A nanobody against an RND transporter, change by change

A proline in a loop of the target, an RND transporter from Pseudomonadaceae, lay among leucine, serine and phenylalanine side chains of the starting nanobody. Beside it were a second proline and a methionine-rich strand. All structures and binding outcomes here were predicted by computation, and none was measured.

Target: MKKPLLIAALAALFSLPLQAADPAPLSQGEVRKVDAAAQKITLRHGPIASIGMPPMTMVFEVEPGSLLEGVEAGDKVRFQARQEGNRYIVTELQVVEQ

Starting nanobody: EVQLVESGGGVVQPGGSLRLSCAASGFTISRYHMAWYRQAAGIERELIASITPGGDTYYVDSVKGRFTISRDNSENTMYLQMNSLRAEDTGLYYCARFSPGETTYYYWGQGTLVTVSS

Folding the sequences together gives this model.
């Protein structure tokens, strides 16, 4: 399934609809620990441009928790994260084939 | 009390150099992920460079090859060497300490102003 196209308009006077942008590049990381019961994952990750986060190792919440199915420590992953206050949440997670 | 004090900002011509300092107190700088951010007028703060406790560095593409992050653990001070400065580098530069797993996740200094103008 191809990625969806989003059409949006600016708030000013009407103009041409905005074309959907490509999704932001996924961030990269390595799984250090999975806590499925708590819906958390520890990632040693590269930069996360969307939230201005430099490379580090930290614990993320995961939404939905089903993203953790089949994920094990040592896996290389690509992921999307967002920040809500002090909460850092993985919203997309893909194990990368070596 | 955790404090971060930036210094070394100033006015410089394009192509010039500046060295920023971030003096840290209330914690040992080498035990934390540290970073430099900048904020231009009307824009959110953006990550520029970072250094891990182990000494690994990271730079965003726009400054890679021009800026160097470093620290002097005996002086508890982090630095940003900025070479080949451009007008787009103008902004307020902040140092930051990251505190993963703590209630106060970021600590910030007050910033030091860098103006690149001919």
């Amino acid at each position: 399934m191809k990625k969806p196209l989003l059409i949006a308009a600016l708030a000013a006077l009407f103009s041409l609809p905005l074309q959907a942008a490509d999704p932001a590049p996924l961030s990269q990381g390595e799984v250090r620990k999975v806590d499925a019961a708590a819906q958390k994952i520890t990632l040693r990750h590269g930069p996360i441009a969307s939230i201005g986060m430099p490379p580090m190792t930290m614990v993320f919440e995961v939404e939905p928790g089903s993203l953790l199915e089949g994920v094990e420590a040592g896996d290389k992953v690509r992921f999307q994260a967002r920040q809500e206050g002090n909460r850092y949440i993985v919203t997309e997670l893909q194990v990368v084939e070596q | 009390e955790v404090q971060l004090v930036e210094s070394g900002g100033g006015v410089v011509q394009p192509g010039g150099s500046l060295r920023l300092s971030c003096a840290a107190s209330g914690f040992t700088i080498s035990r934390y992920h540290m970073a430099w951010y900048r904020q231009a007028a009307g824009i959110e703060r953006e990550l520029i460079a970072s250094i891990t406790p182990g000494g690994d560095t990271y730079y965003v593409d726009s400054v890679k090859g021009r800026f160097t992050i470093s620290r002097d653990n005996s002086e508890n001070t982090m630095y940003l060497q900025m070479n080949s400065l451009r007008a787009e580098d103008t902004g307020l530069y902040y140092c930051a300490r990251f505190s993963p797993g703590e209630t106060t996740y970021y600590y910030w200094g007050q910033g030091t102003l860098v103006t690149v103008s001919s």

Numbering runs sequentially along each chain, without an antibody scheme. Each round changed the parent, meaning the best nanobody so far.

Round 1. S50N replaced Ser50 in CDR2, which rested against that proline, target Pro54. The variant was a poorer predicted binder and was dropped. It could not be placed reliably on the target, perhaps because the larger amide did not fit beside the ring.

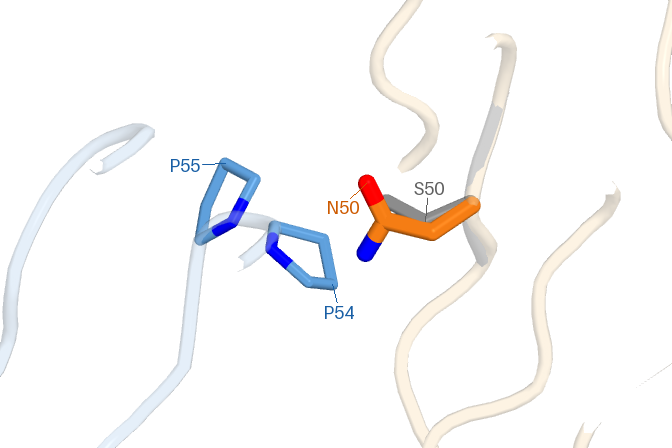
S50N overlaid on the parent's pose, with the old side chain gray, the new one orange and target Pro54 and Pro55 blue. These views use one predicted model apiece and draw its polar contacts as dashes; the text counts only contacts that most of the models share.

Round 2. S50V+Y58W changed the same serine and CDR2's Tyr58, which lay against target Pro47 and Pro55. The pair made a poorer predicted binder, with no dependable pose. Both replacements added bulk, so either may have crowded the prolines.

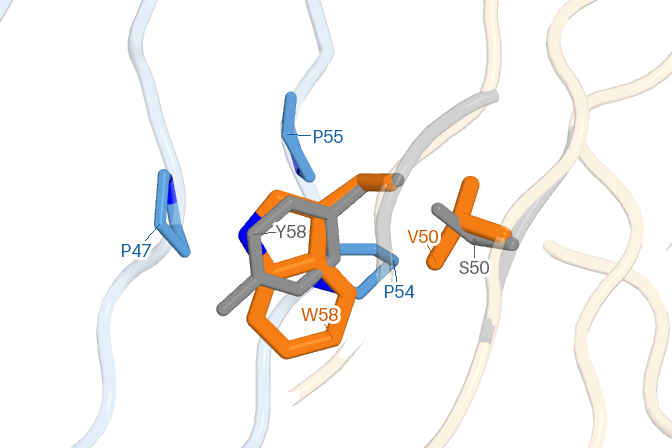
S50V+Y58W on the parent's pose, near target Pro47, Pro54 and Pro55.

Round 3. S50G+T52E removed the side chain touching target Pro54 and put an acid at CDR2's Thr52, which had no stable contact. This too was a poorer predicted binder, and its placement was uncertain. Lost packing, a looser backbone or the new charge could have been responsible.

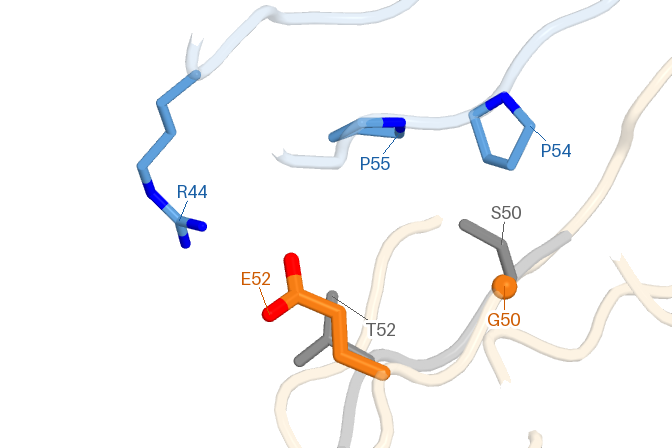
S50G+T52E beside target Arg44, Pro54 and Pro55.

Round 4. H33I+T52Y replaced CDR1's His33, which touched target Met56, and the unengaged Thr52. Predicted binding was about the same, and the parent stayed. Ile33 kept the Met56 contact, while Tyr52 leaned on target Pro55 and hydrogen-bonded to its backbone. Why these added contacts brought no gain was unclear.

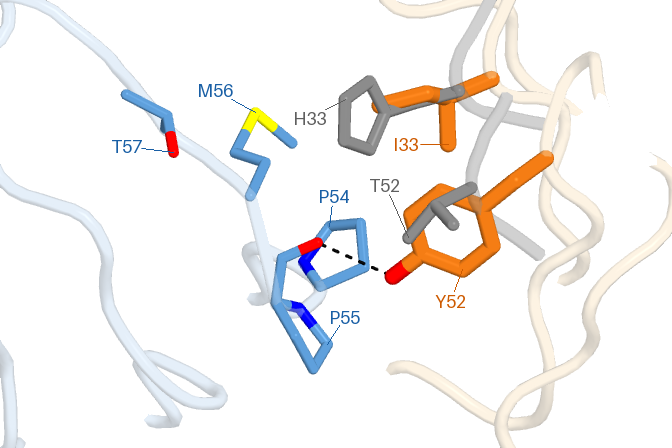
H33I+T52Y along target Pro54, Pro55, Met56 and Thr57.

Round 5. S50R gave a long, positive side chain to the position where serine met target Pro54. A poorer predicted binder resulted, without a settled pose. Since every replacement of Ser50 had lost, alone or paired, this spot probably suited a small side chain.

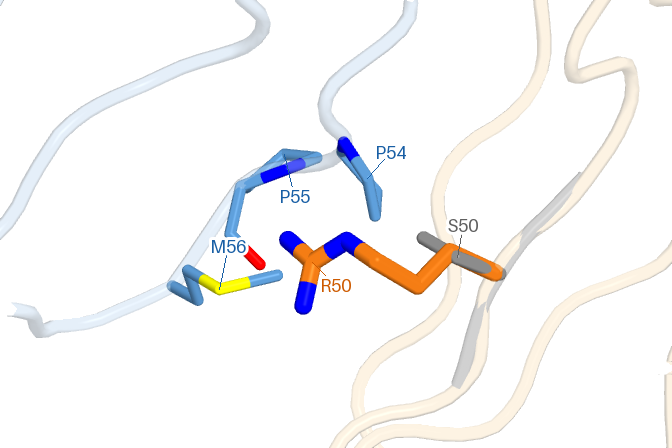
S50R on the parent's pose, facing target Pro54, Pro55 and Met56.

Round 6. Y105K replaced CDR3's Tyr105, which lay against target Met58 and Tyr88. The variant was a comparable predicted binder and was not adopted. Lys105 made no lasting contact, suggesting that the tyrosine's packing had contributed little.

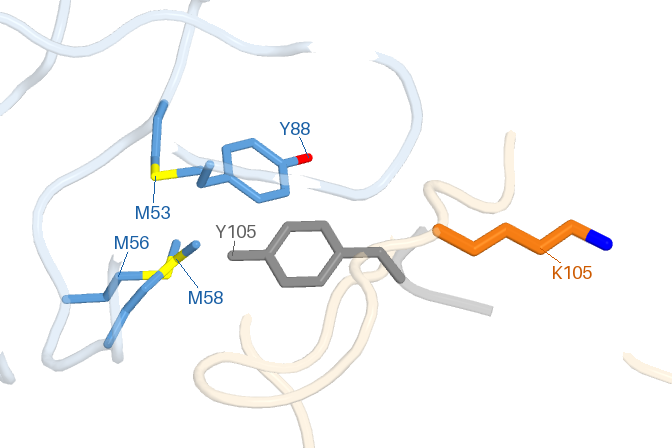
Y105K near target Met53, Met56, Met58 and Tyr88.

Round 7. H33Y+Y105P changed the histidine on target Met56 and the tyrosine on target Met58 and Tyr88. Together they gave a poorer predicted binder whose contacts could not be assigned. Proline restricts the backbone and may have distorted CDR3, although neither change was tested alone.

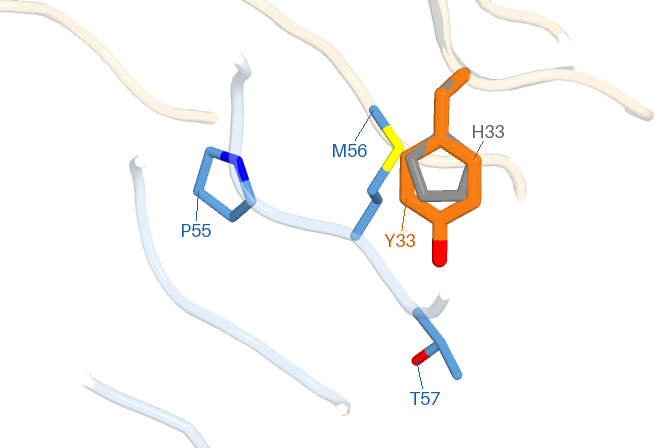
H33Y on the parent's pose, beside target Pro55, Met56 and Thr57.

Round 8. F98P replaced CDR3's Phe98, whose ring spanned target Pro54 and Met56. The variant was a poorer predicted binder, lacking a trustworthy pose. Proline probably could not cover the same nonpolar surface and may also have bent the base of the loop.

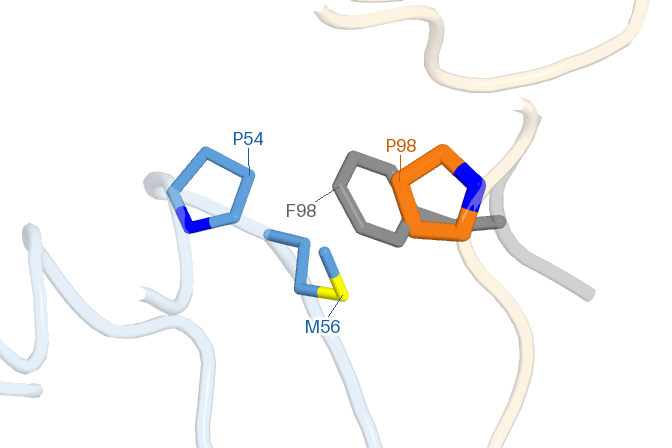
F98P on the parent's pose, with target Pro54 and Met56.

Round 9. Y106G removed a CDR3 ring that only grazed target Met53, Gln83 and Tyr88. It produced a poorer predicted binder with no clear placement. Such faint contacts hardly explained the loss, but glycine may have left the loop too flexible.

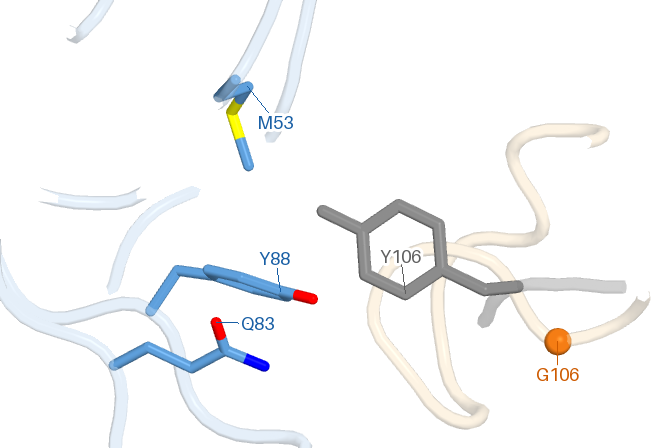
Y106G near target Met53, Gln83 and Tyr88.

Round 10. H33R+F98Y altered two residues touching target Met56, with Phe98 also reaching target Pro54. The result was a poorer predicted binder, so the starting design remained the parent. No reliable pose emerged. Either the charge or the added hydroxyl may have been unwelcome on this nonpolar patch.

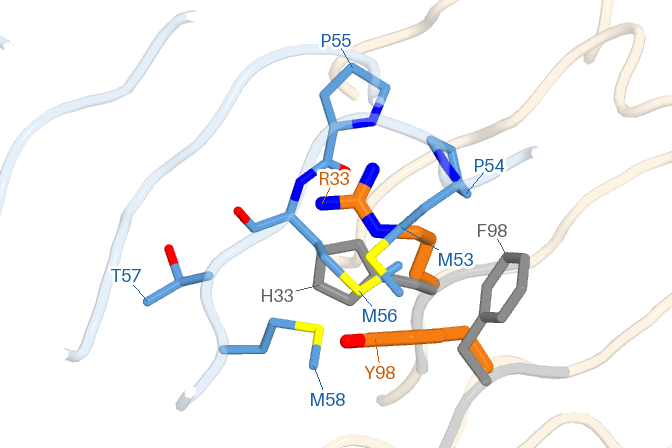
H33R+F98Y on the parent's pose, along target Met53 through Met58.

Round 11. T104M lengthened CDR3's Thr104, which had no consistent contact with the target. This was a better predicted binder and became the parent. Met104 settled against target Met56, Met58 and Tyr88, probably burying hydrophobic surface beyond threonine's reach. Elsewhere, binder Glu102 gained a salt bridge to target Lys40, while binder His33 lost its Met56 contact.

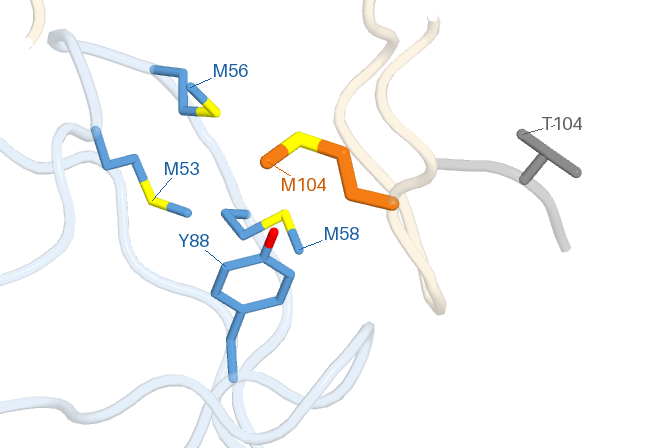
T104M near target Met53, Met56, Met58 and Tyr88, with the old binder overlaid on the new pose.

Round 12. Y58R exchanged the ring lying on target Pro47 and Pro55 for arginine. The variant was a far poorer predicted binder and could not be positioned with confidence. Aromatic faces pack well against proline rings, an arrangement that a flexible, charged chain probably could not reproduce.

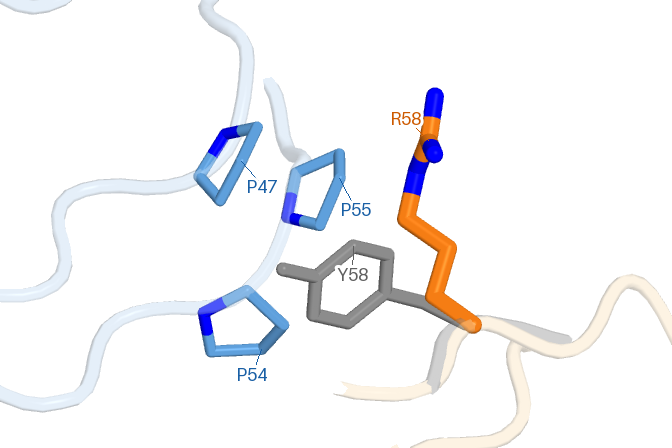
Y58R on the parent's pose, beside target Pro47, Pro54 and Pro55.

Round 13. M104L+Y106I changed Met104, which touched target Met56, Met58 and Tyr88, and Tyr106, now brushing target Gly52 and Tyr88. The pair gave a better predicted binder, and both were carried forward. Leu104 met target Met53, Met58 and Tyr88, while Ile106 only skimmed Tyr88. Binder His33 regained target Met56, binder Pro100 lost it, and binder Phe98 reached target Met53. The methionine patch may have been packed more snugly, though neither change could be credited alone.

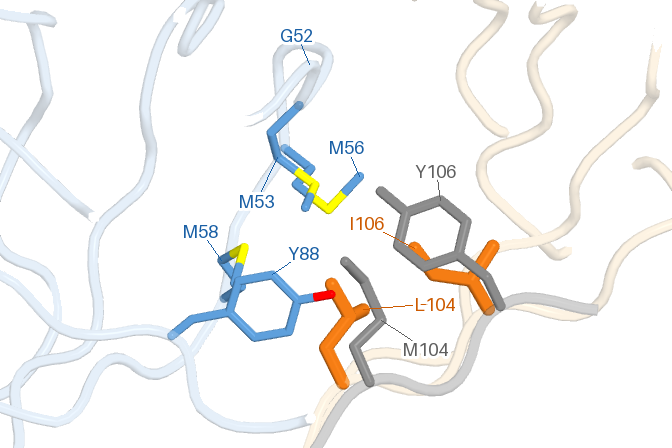
M104L+Y106I with target Gly52, Met53, Met56, Met58 and Tyr88.

Round 14. H33Y+Y105S replaced His33, on target Met56, and Tyr105, which by now had no stable contact. A better predicted binder emerged and became the parent. Tyr33 kept the Met56 packing and hydrogen-bonded to the backbone of target Thr57, while Ser105 stayed unengaged. Binder Pro100 picked up target Met58, and binder Phe98 and Leu104 lost target Met53. The new hydrogen bond plausibly helped, but its effect was not isolated. H33Y had also appeared in round 7, so that loss may have reflected Pro105 or the different parent.

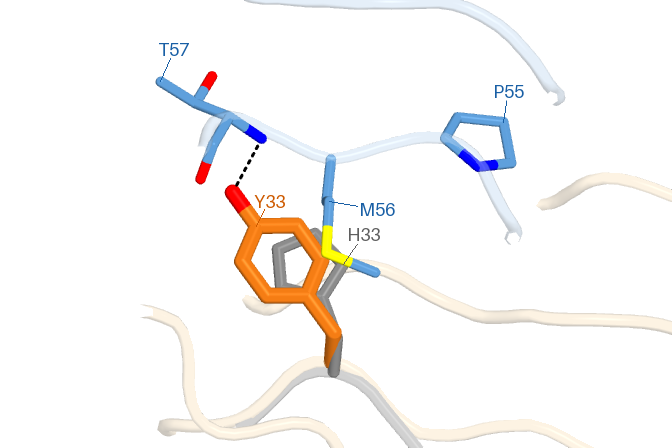
H33Y beside target Pro55, Met56 and Thr57.

Round 15. Y58K+G101L changed the tyrosine on target Pro47 and Pro55 along with CDR3's Gly101, which lightly touched target Val59. This was a far poorer predicted binder, with an unresolved pose. Losing the ring was a likely cause, as in round 12, though leucine may also have strained the loop.

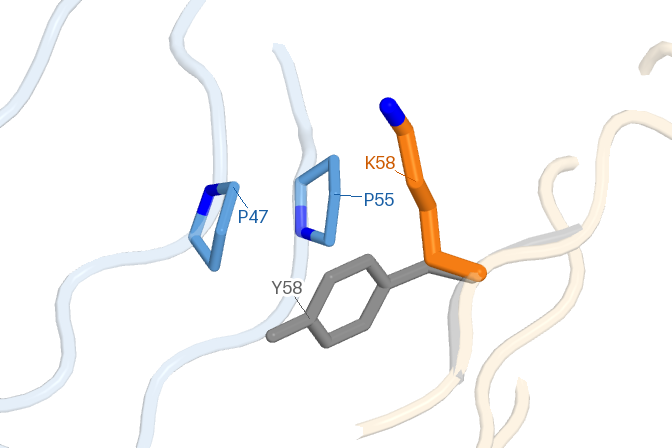
Y58K on the parent's pose, with target Pro47 and Pro55.

Round 16. Y58L put a branched, nonpolar side chain where tyrosine spanned target Pro47 and Pro55. The variant was a far poorer predicted binder, and the parent stood. Leu58 reached only Pro55, and binder Ser50 lost its contact with target Pro54. With arginine and lysine also disfavored, the position seemed to need a broad ring, beyond simple hydrophobicity.

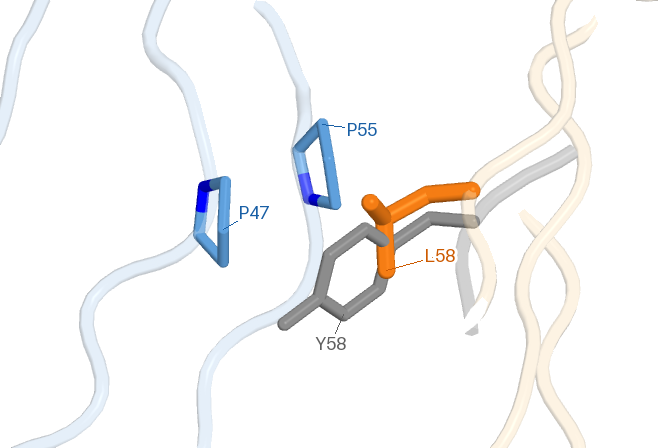
Y58L beside target Pro47 and Pro55.

The best design of the series came from round 14. It carried H33Y+T104L+Y105S+Y106I relative to the start and was a far better predicted binder, with a confidently modelled interface.

Final nanobody: EVQLVESGGGVVQPGGSLRLSCAASGFTISRYYMAWYRQAAGIERELIASITPGGDTYYVDSVKGRFTISRDNSENTMYLQMNSLRAEDTGLYYCARFSPGETLSIYWGQGTLVTVSS

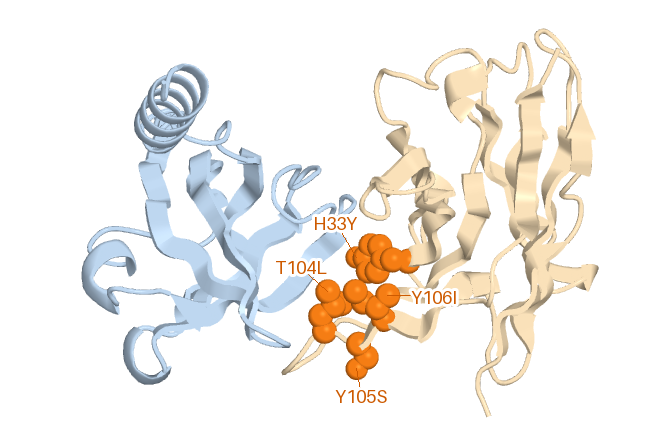
The final complex, with the target pale blue, the binder pale orange and side chains that differ from the start as orange spheres.

Against the target's prolines, the predictions favored a binder with tyrosine at 58 spanning Pro47 and Pro55, a small serine at 50 beside Pro54, and phenylalanine at 98 bridging Pro54 and Met56. Two binder framework residues, never varied, also held this loop: Tyr37 hydrogen-bonded to the backbone of target Gly52, and Leu47 lay against target Gly52 and Pro54.

Along the strands, the predictions favored a hydrophobic side chain at binder position 104, methionine or leucine, reaching target Met58 and Tyr88. The best design also set Tyr33 against target Met56 and the Thr57 backbone, Pro100 against target Met58, and Glu102 opposite target Lys40. Binder position 105 tolerated lysine or serine, and 106 accepted isoleucine.

The changes most clearly disfavored were charged or aliphatic replacements of binder Tyr58, followed by larger residues at 50, proline at 98 and glycine at 106. Others, including tryptophan at 58, arginine at 33 and proline at 105, lost only in pairs, so the case against each was less certain.